The binder covered a surface of loops and helical segments on a bacterial xylose isomerase-like TIM barrel domain-containing protein, where hydrophobic side chains lay among charged ones.

Target sequence: MKYGVNTMVWTTRVGQKQEALFSRIGEWGFDGAELFLSPEEPADIASVKRTLDRLNLERTTCSVLPRESHLVSTQSEVRARGIEYLKRCLERAADLGAPLMCGPIYAGLGMMSGSRRTEEEWKWAVEGLRVVARRGEELGVTLCLEPLNRFETYFLNTLQDAARLVREIAAPNVRIHFDTFHANIEEQHPAAAVRSVGKDIGHVHISENDRGTPGTGHVDWRGILSALKDVGYDGWLTIESFAEPEPELASAASIWRDLAPSGDDLARQGLNFIKDLTKDLGIQ

The starting design was a 66-residue minibinder that met this surface mainly through two helices.

Starting sequence: KRRMTANEYFLLRVLQGELRAALAASAGSNGGDKLSPEQQRRAEDLLREVNRLIAQYEADKAADRS

Folding the sequences together gives this model.
């Protein structure tokens, strides 16, 4: 397994100004960094790639969809924009040299319809993700689809439903993105859920029940990591949290950040915790 | 004062969902997830501010399309 960290722990920005951050990530012993690459934001991907290559750091990407461009709208033009949005995300991932793009890449982030998902919405997600998956295949990028907790989406909440979606898409480069934070809300038994979908898992986010430092809360870390071992998962264990505010969000996030000590502390202590536990479980 | 970026908006959406999840878990009487009265008040205050910022961004985007 490889150990990663998502840069959203510290910042929403991706560029040359993050060189010192990438250097610290490498020095702490992470194998790579995960970058949020919105096609609506400028990013000097070539410069970031050169920095990661110099530091011998691997990389992954994550993406989300806005409300006006996503795959499950009743409006076909919104669905078409969602497909193009995701194709642009894939092209940026490929330019970065990332082998995968993960996230809740089906509906608009935070969008709630007021009803249960419909069979038409499911069909549109399958159809749209097949088109996106073909572009990903051309670019050598795997899509990893993330079920979220019920407070962040109505469309995809459980690993079992994610496995159904992946199976219906039936593309070789589409897998499940398992996030321990979301699963801790939605799964009665997260470790059993991991075993039930086993080989379909392609990416893992390590996040505590409160997004604090991994190991300080009540996520069933030993049960989950043991289950991932038992199903032969050999991908990323990537720390995700949102510990440090952007300057413009400082007032809104300062209460939330009091629930997490700091980005650097979270990343280092979380890495040490996960490495110690995987070593104890005989995970290579 | 500069306009909120798309990435900052997406972070606010994440915070919104996570605050809702934390408040719901506390109300569900799970001892491990219970917020103190002070933590609950801070979470509720933060959720109101996050909702305000989200609404502002969405109004700005709607105005740009008109």
């Amino acid at each position: 397994m490889k150990y990663g960290v998502n840069t959203m722990v510290w910042t929403t920005r991706v560029g040359q100004k993050q060189e010192a951050l990438f250097s610290r990530i490498g020095e702490w012993g992470f194998d790579g960094a995960e970058l949020f690459l919105s096609p609506e934001e400028p990013a000097d991907i070539a410069s970031v790639k050169r920095t990661l290559d110099r530091l011998n750091l691997e990389r992954t990407t994550c993406s989300v969809l806005p409300r006006e461009s996503h795959l499950v709208s009743t409006q076909s033009e919104v669905r078409a924009r969602g497909i193009e949005y995701l194709k642009r995300c894939l092209e940026r991932a490929a330019d970065l040299g990332a082998p995968l793009m993960c996230g809740p890449i089906y509906a608009g982030l935070g969008m709630m319809s007021g009803s249960r998902r419909t069979e038409e919405e499911w069909k549109w997600a399958v159809e749209g993700l097949r088109v996106v998956a073909r572009r990903g295949e051309e670019l050598g990028v795997t899509l990893c689809l993330e079920p979220l907790n019920r407070f962040e989406t109505y469309f995809l909440n459980t690993l079992q439903d994610a496995a159904r979606l992946v199976r219906e898409i039936a593309a070789p480069n589409v897998r499940i993105h398992f996030d321990t934070f979301h699963a801790n809300i939605e799964e009665q038994h997260p470790a059993a859920a991991v075993r039930s979908v086993g080989k379909d898992i392609g990416h893992v986010h390590i996040s505590e029940n409160d997004r604090g430092t991994p190991g300080t809360g009540h996520v069933d870390w030993r049960g989950i990591l043991s289950a991932l071992k038992d199903v032969g998962y050999d991908g990323w264990l990537t720390i995700e949290s949102f510990a440090e505010p952007e300057p413009e969000l400082a007032s809104a996030a300062s209460i939330w950040r009091d629930l997490a000590p700091s980005g650097d502390d979270l990343a280092r202590q979380g890495l040490n915790f996960i490495k110690d536990l995987t070593k104890d479980l005989g995970i290579q | 004062k500069r306009r909120m970026t798309a990435n900052e908006y997406f972070l606010l959406r994440v915070l919104q969902g996570e605050l809702r999840a934390a408040l719901a878990a506390s109300a569900g009487s799970n001892g491990g997830d219970k917020l103190s009265p002070e933590q609950q008040r801070r979470a509720e205050d933060l959720l109101r501010e996050v909702n305000r910022l989200i609404a502002q961004y969405e109004a700005d985007k709607a105005a740009d399309r008109s």

All structures and outcomes described here were predicted, and none was measured. Each variant carried one replacement in the binder and was compared with the working design, the best design up to that point.

## A6K

With A6K in place, the binder was predicted to fall far short of the starting design. A6, early in the first helix, had rested against target E40 and formed a backbone hydrogen bond with target E41. Lysine might seem suited to these acidic neighbours, but no reliable bound arrangement emerged. Its long, charged side chain may have been hard to accommodate there.

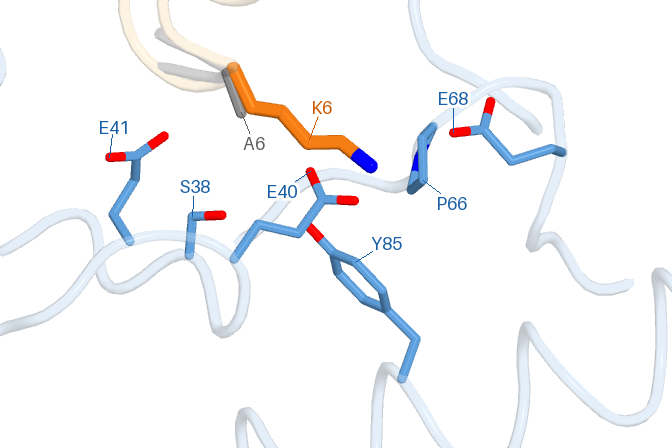
A6K overlaid on the earlier pose near target E40, E41 and P66, with the old side chain gray, the new one orange and target residues blue. Dashes in these pictures mark polar contacts in a single prediction; the text counts only contacts that most of the models share.

## L53I

The computed verdict on L53I was greatly reduced binding. L53, in the second helix, had no steady target contact, and the variant could not be placed with confidence, so contacts did not explain the loss. Isoleucine branches closer to the backbone and may have disturbed the binder's own helical packing.

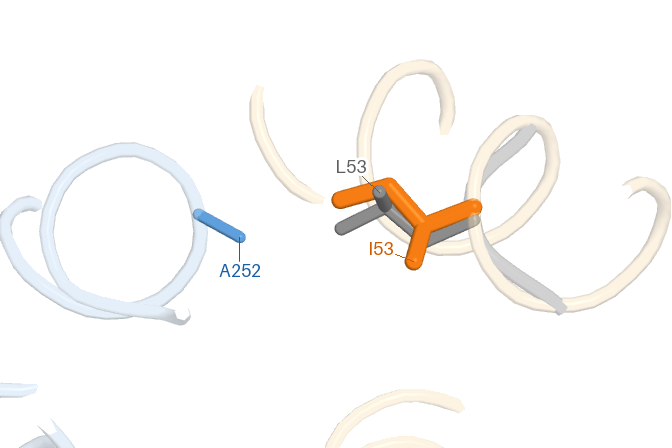
L53I overlaid on the earlier pose beside target A252.

## Y9G

Once Y9G was made, the modelled interaction was severely undermined, leaving the binder's position uncertain. Y9 had only grazed target R67. Glycine removes the ring and makes the backbone more flexible, so the cost plausibly lay in a less stable first helix.

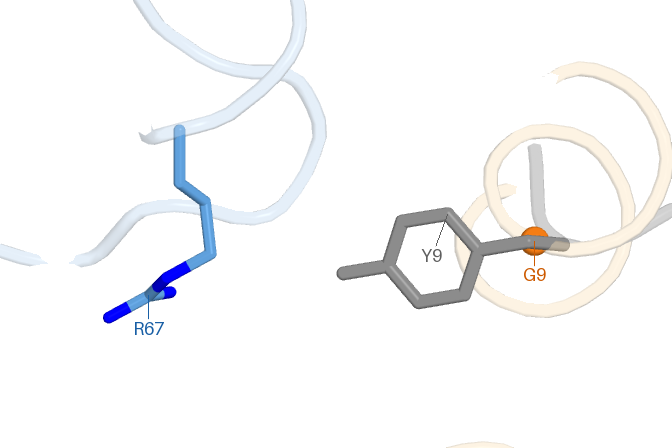
Y9G overlaid on the earlier pose beside target R67.

## A6T

The replacement modelled in this case was A6T, and it appeared to enhance binding greatly. Threonine formed a hydrogen bond with target E40, in place of alanine's packing there and its backbone bond to target E41. Elsewhere, binder T5 lost contact with target E41, and binder L11 with target L249. A compact, uncharged hydrogen-bond donor probably suited this acidic loop. A6T was carried forward into the working design.

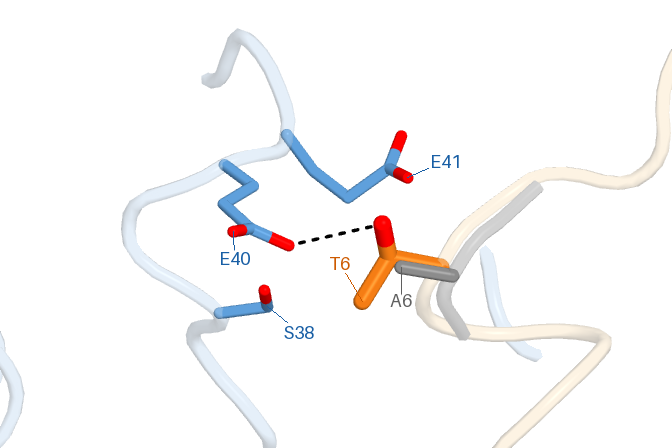
A6T with target S38, E40 and E41.

## E18N

The E18N variant was expected to bind far more weakly than the working design. E18, in the first helix, had lain against target F181 and R211 and formed a salt bridge with the latter. Asparagine is shorter and neutral, and the loss of that charge pairing may explain why no dependable complex was obtained.

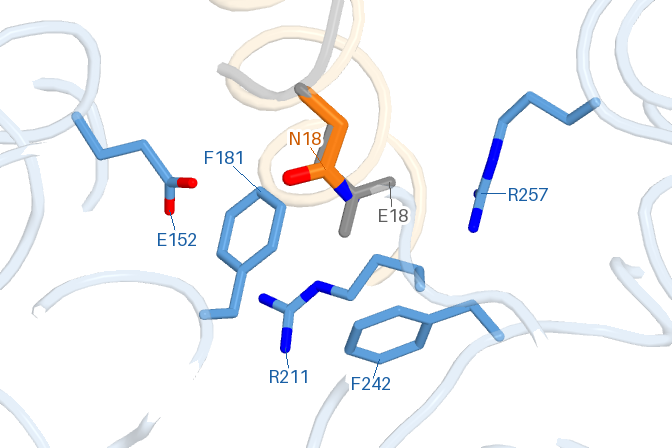
E18N overlaid on the earlier pose near target F181, R211 and R257.

## A21F

With A21F in place, the binder underperformed the working design by a wide predicted margin. The methyl group of A21, further along the first helix, had sat against target F151. Although two phenyl rings can stack, the variant found no convincing placement, which suggested too little room for a second ring.

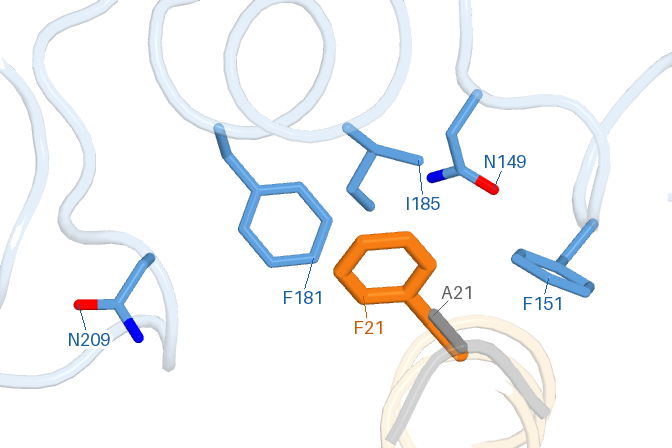
A21F overlaid on the earlier pose among target F151, F181 and I185.

## A21W

For A21W, the predicted verdict was sharply reduced binding. Alanine's contact with target F151 again gave way to an uncertain complex. Tryptophan is larger still than phenylalanine, and the two results together implied that the helix approached the target too closely here for a bulky residue.

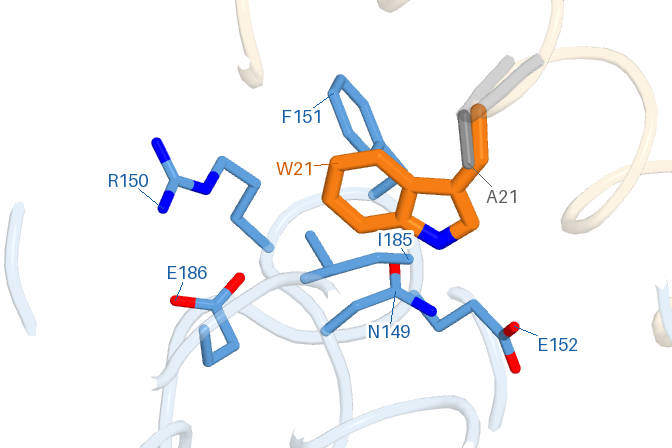
A21W overlaid on the earlier pose near target F151, E152 and I185.

## L46F

Once L46F was made, the computed interaction remained about as strong as in the working design. From the second helix, phenylalanine touched target A252, A253 and W256, just as leucine had, while binder T5 regained contact with target E41. This hydrophobic patch seemed to accept the ring without rewarding it, and leucine was retained.

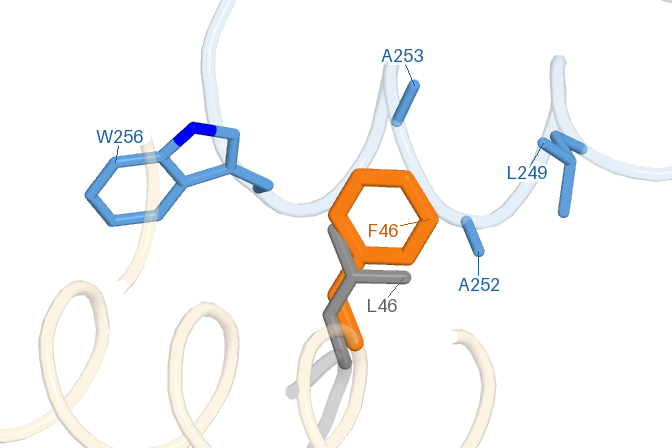
L46F with target L249, A252, A253 and W256.

## L12R

When L12R was modelled, it appeared to impair binding severely. L12, in the first helix, had only brushed target L249. Arginine might have reached the nearby target acids E246 and E248, but no well-defined complex resulted. So light a contact hardly explained the loss; leucine may also have supported the binder's fold.

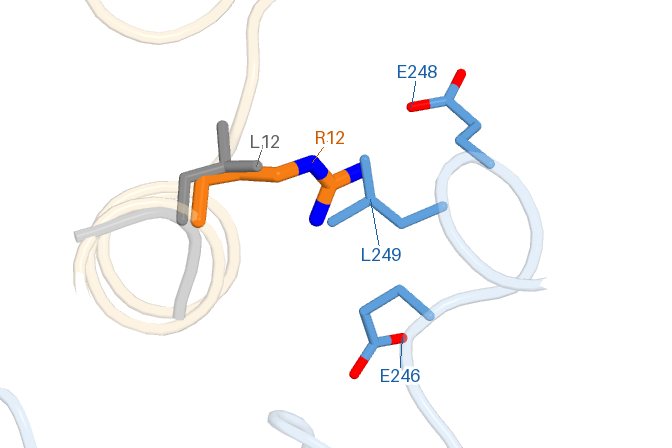
L12R overlaid on the earlier pose near target E246, E248 and L249.

## F10R

The F10R variant was predicted to show much weaker binding than the working design. F10, in the first helix, had nestled among target F36, V64, L65, P66 and L109, whereas the variant had no trustworthy bound position. Burying a charge among these nonpolar residues was probably too costly.

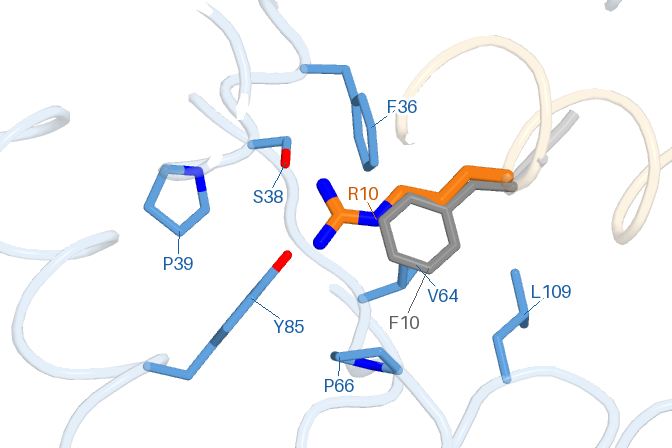
F10R overlaid on the earlier pose among target F36, V64, P66 and L109.

## L12V

With L12V in place, predicted binding fell far below that of the working design. Leucine's marginal contact with target L249 gave way to a complex too uncertain to interpret. Valine is nonpolar too, but shorter and less favourable in helices, so hydrophobicity alone seemed insufficient at this position.

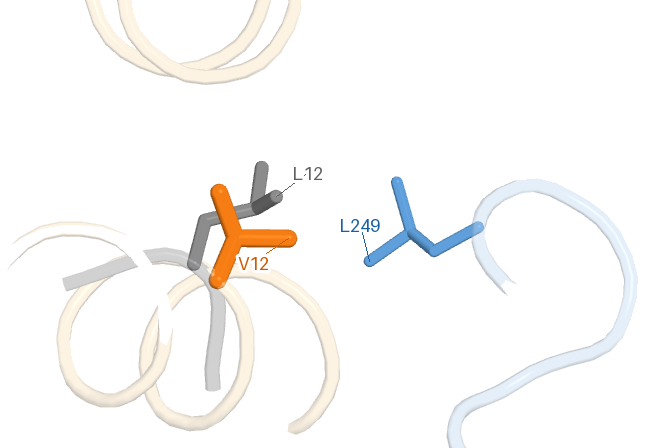
L12V overlaid on the earlier pose beside target L249.

## F10L

The modelled verdict on F10L was a large reduction in binding. Leucine kept the contacts with target F36 and L109 and reached M8, but lost V64, L65 and P66. Binder T5, E8 and Y9 gained contacts, while binder N7 lost its packing against target E41 and binder K61 its salt bridge with target E68. Together with F10R, this suggested that the pocket needed a broad aromatic ring.

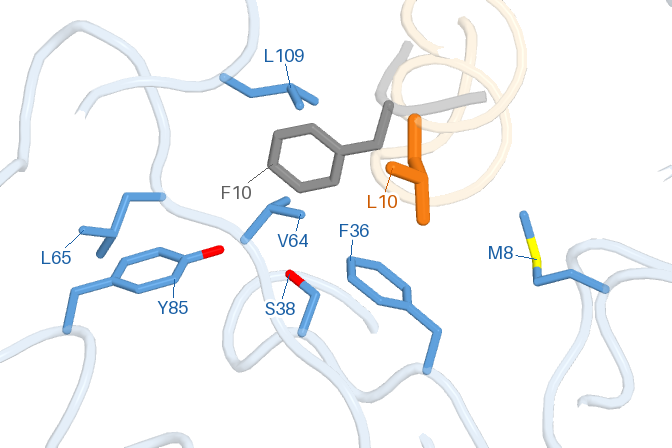
F10L among target M8, F36, V64, L65 and L109.

## E8F

Once E8F was made, the predicted interaction was greatly weakened. E8, in the first helix, had sat near the like charge of target E246, so removing it might have relieved repulsion. Yet the variant could not be positioned reliably, a result that the contacts left unexplained.

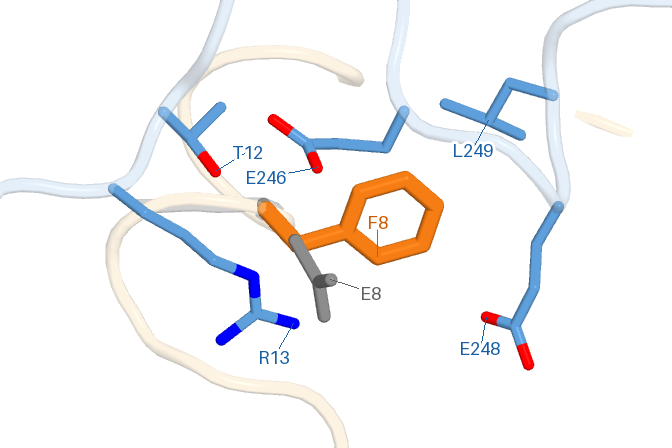
E8F overlaid on the earlier pose near target T12, E246 and L249.

## G17S

Modelled next was G17S, which appeared to impair binding heavily and left the bound arrangement in doubt. G17 had made only glancing contact with target F151 and E152. Serine usually suits a helix better than glycine, but even its small side chain may have crowded this target loop.

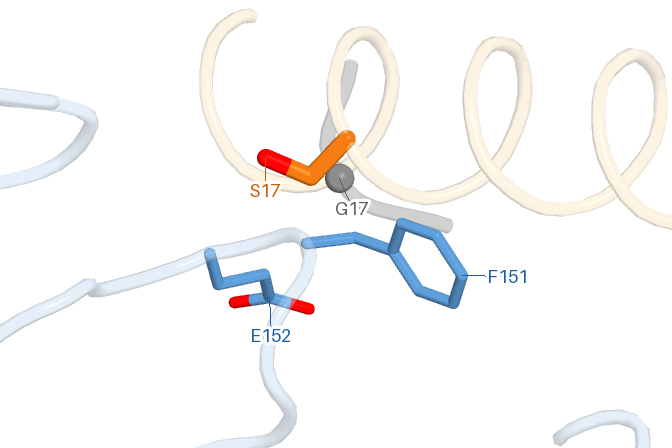
G17S beside target F151 and E152.

## A43E

The A43E variant was expected to bind more weakly than the working design, though the loss was less severe than earlier ones. In the second helix, alanine had touched target W256, whereas glutamate met target I255. Binder L19 and A22 also lost contact with W256, and binder L11 shifted to it from target P245. The larger, charged residue probably disturbed the packing around this tryptophan, and new contacts from binder R2 and T5 did not compensate.

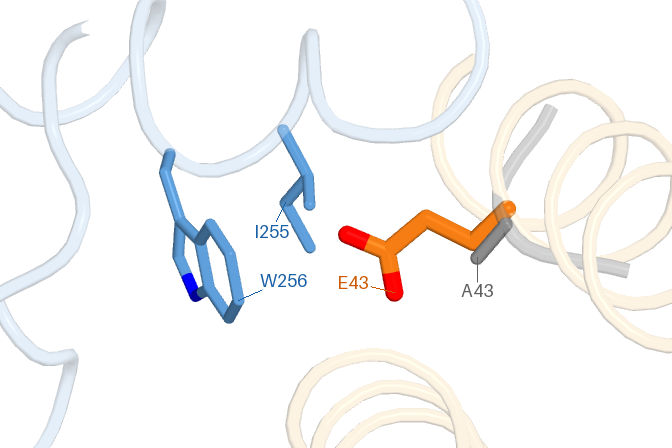
A43E with target I255 and W256.

## T6F

With T6F in place, the binder was predicted to outperform the working design. Phenylalanine gave up threonine's hydrogen bond to target E40, but lay against target S38, E40, V64, P66 and L109 and restored the backbone bond to E41. Binder T5 gained packing and a hydrogen bond with target E41, and binder Y9 reached target L109. Meanwhile, binder F10 lost contact with target L65 and P66, and binder K61 lost a salt bridge with target E40. The ring's reach onto nonpolar surface, which charged lysine would have suited poorly, probably outweighed these losses. T6F was kept.

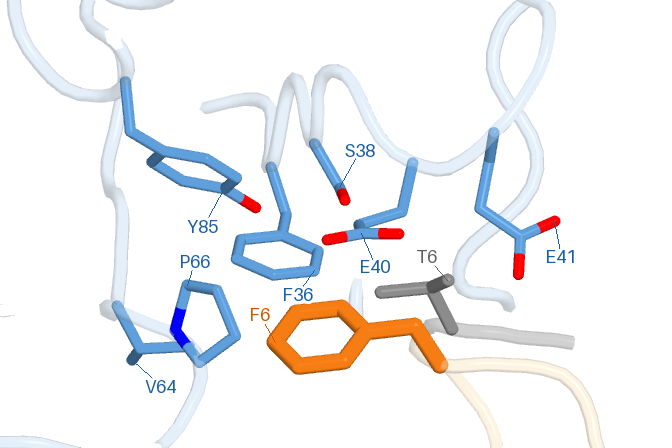
T6F among target S38, E40, E41, V64 and P66.

## The resulting design and its interface

The best design overall differed from the start only by A6F, reached through threonine, and was predicted to bind far better.

Final sequence: KRRMTFNEYFLLRVLQGELRAALAASAGSNGGDKLSPEQQRRAEDLLREVNRLIAQYEADKAADRS

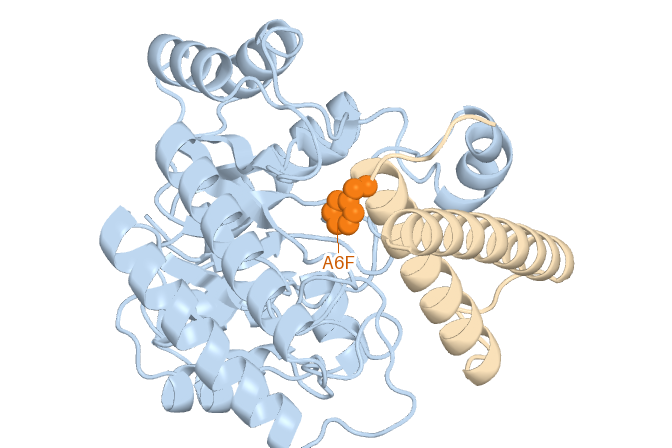
The whole final complex, with the target pale blue, the binder pale orange and the A6F side chain as orange spheres.

The predictions favoured phenylalanine at binder positions 6 and 10, sharing the hydrophobic surface around target V64 and L109. Further along the first helix, they favoured glutamate at 18, which paired with target R211 and R257 in the final complex, and the small residues G17 and A21 beside target F151. In the second helix, alanine at 43 and either leucine or phenylalanine at 46 suited the patch around target W256.

The predictions also favoured keeping binder E8, Y9, L12 and L53, whose sparse contacts understated the cost of the replacements tried. They argued against positive charge at 6, 10 or 12, smaller aliphatic residues at 10 or 12, loss of the acid at 18, and added bulk at 17, 21 or 43.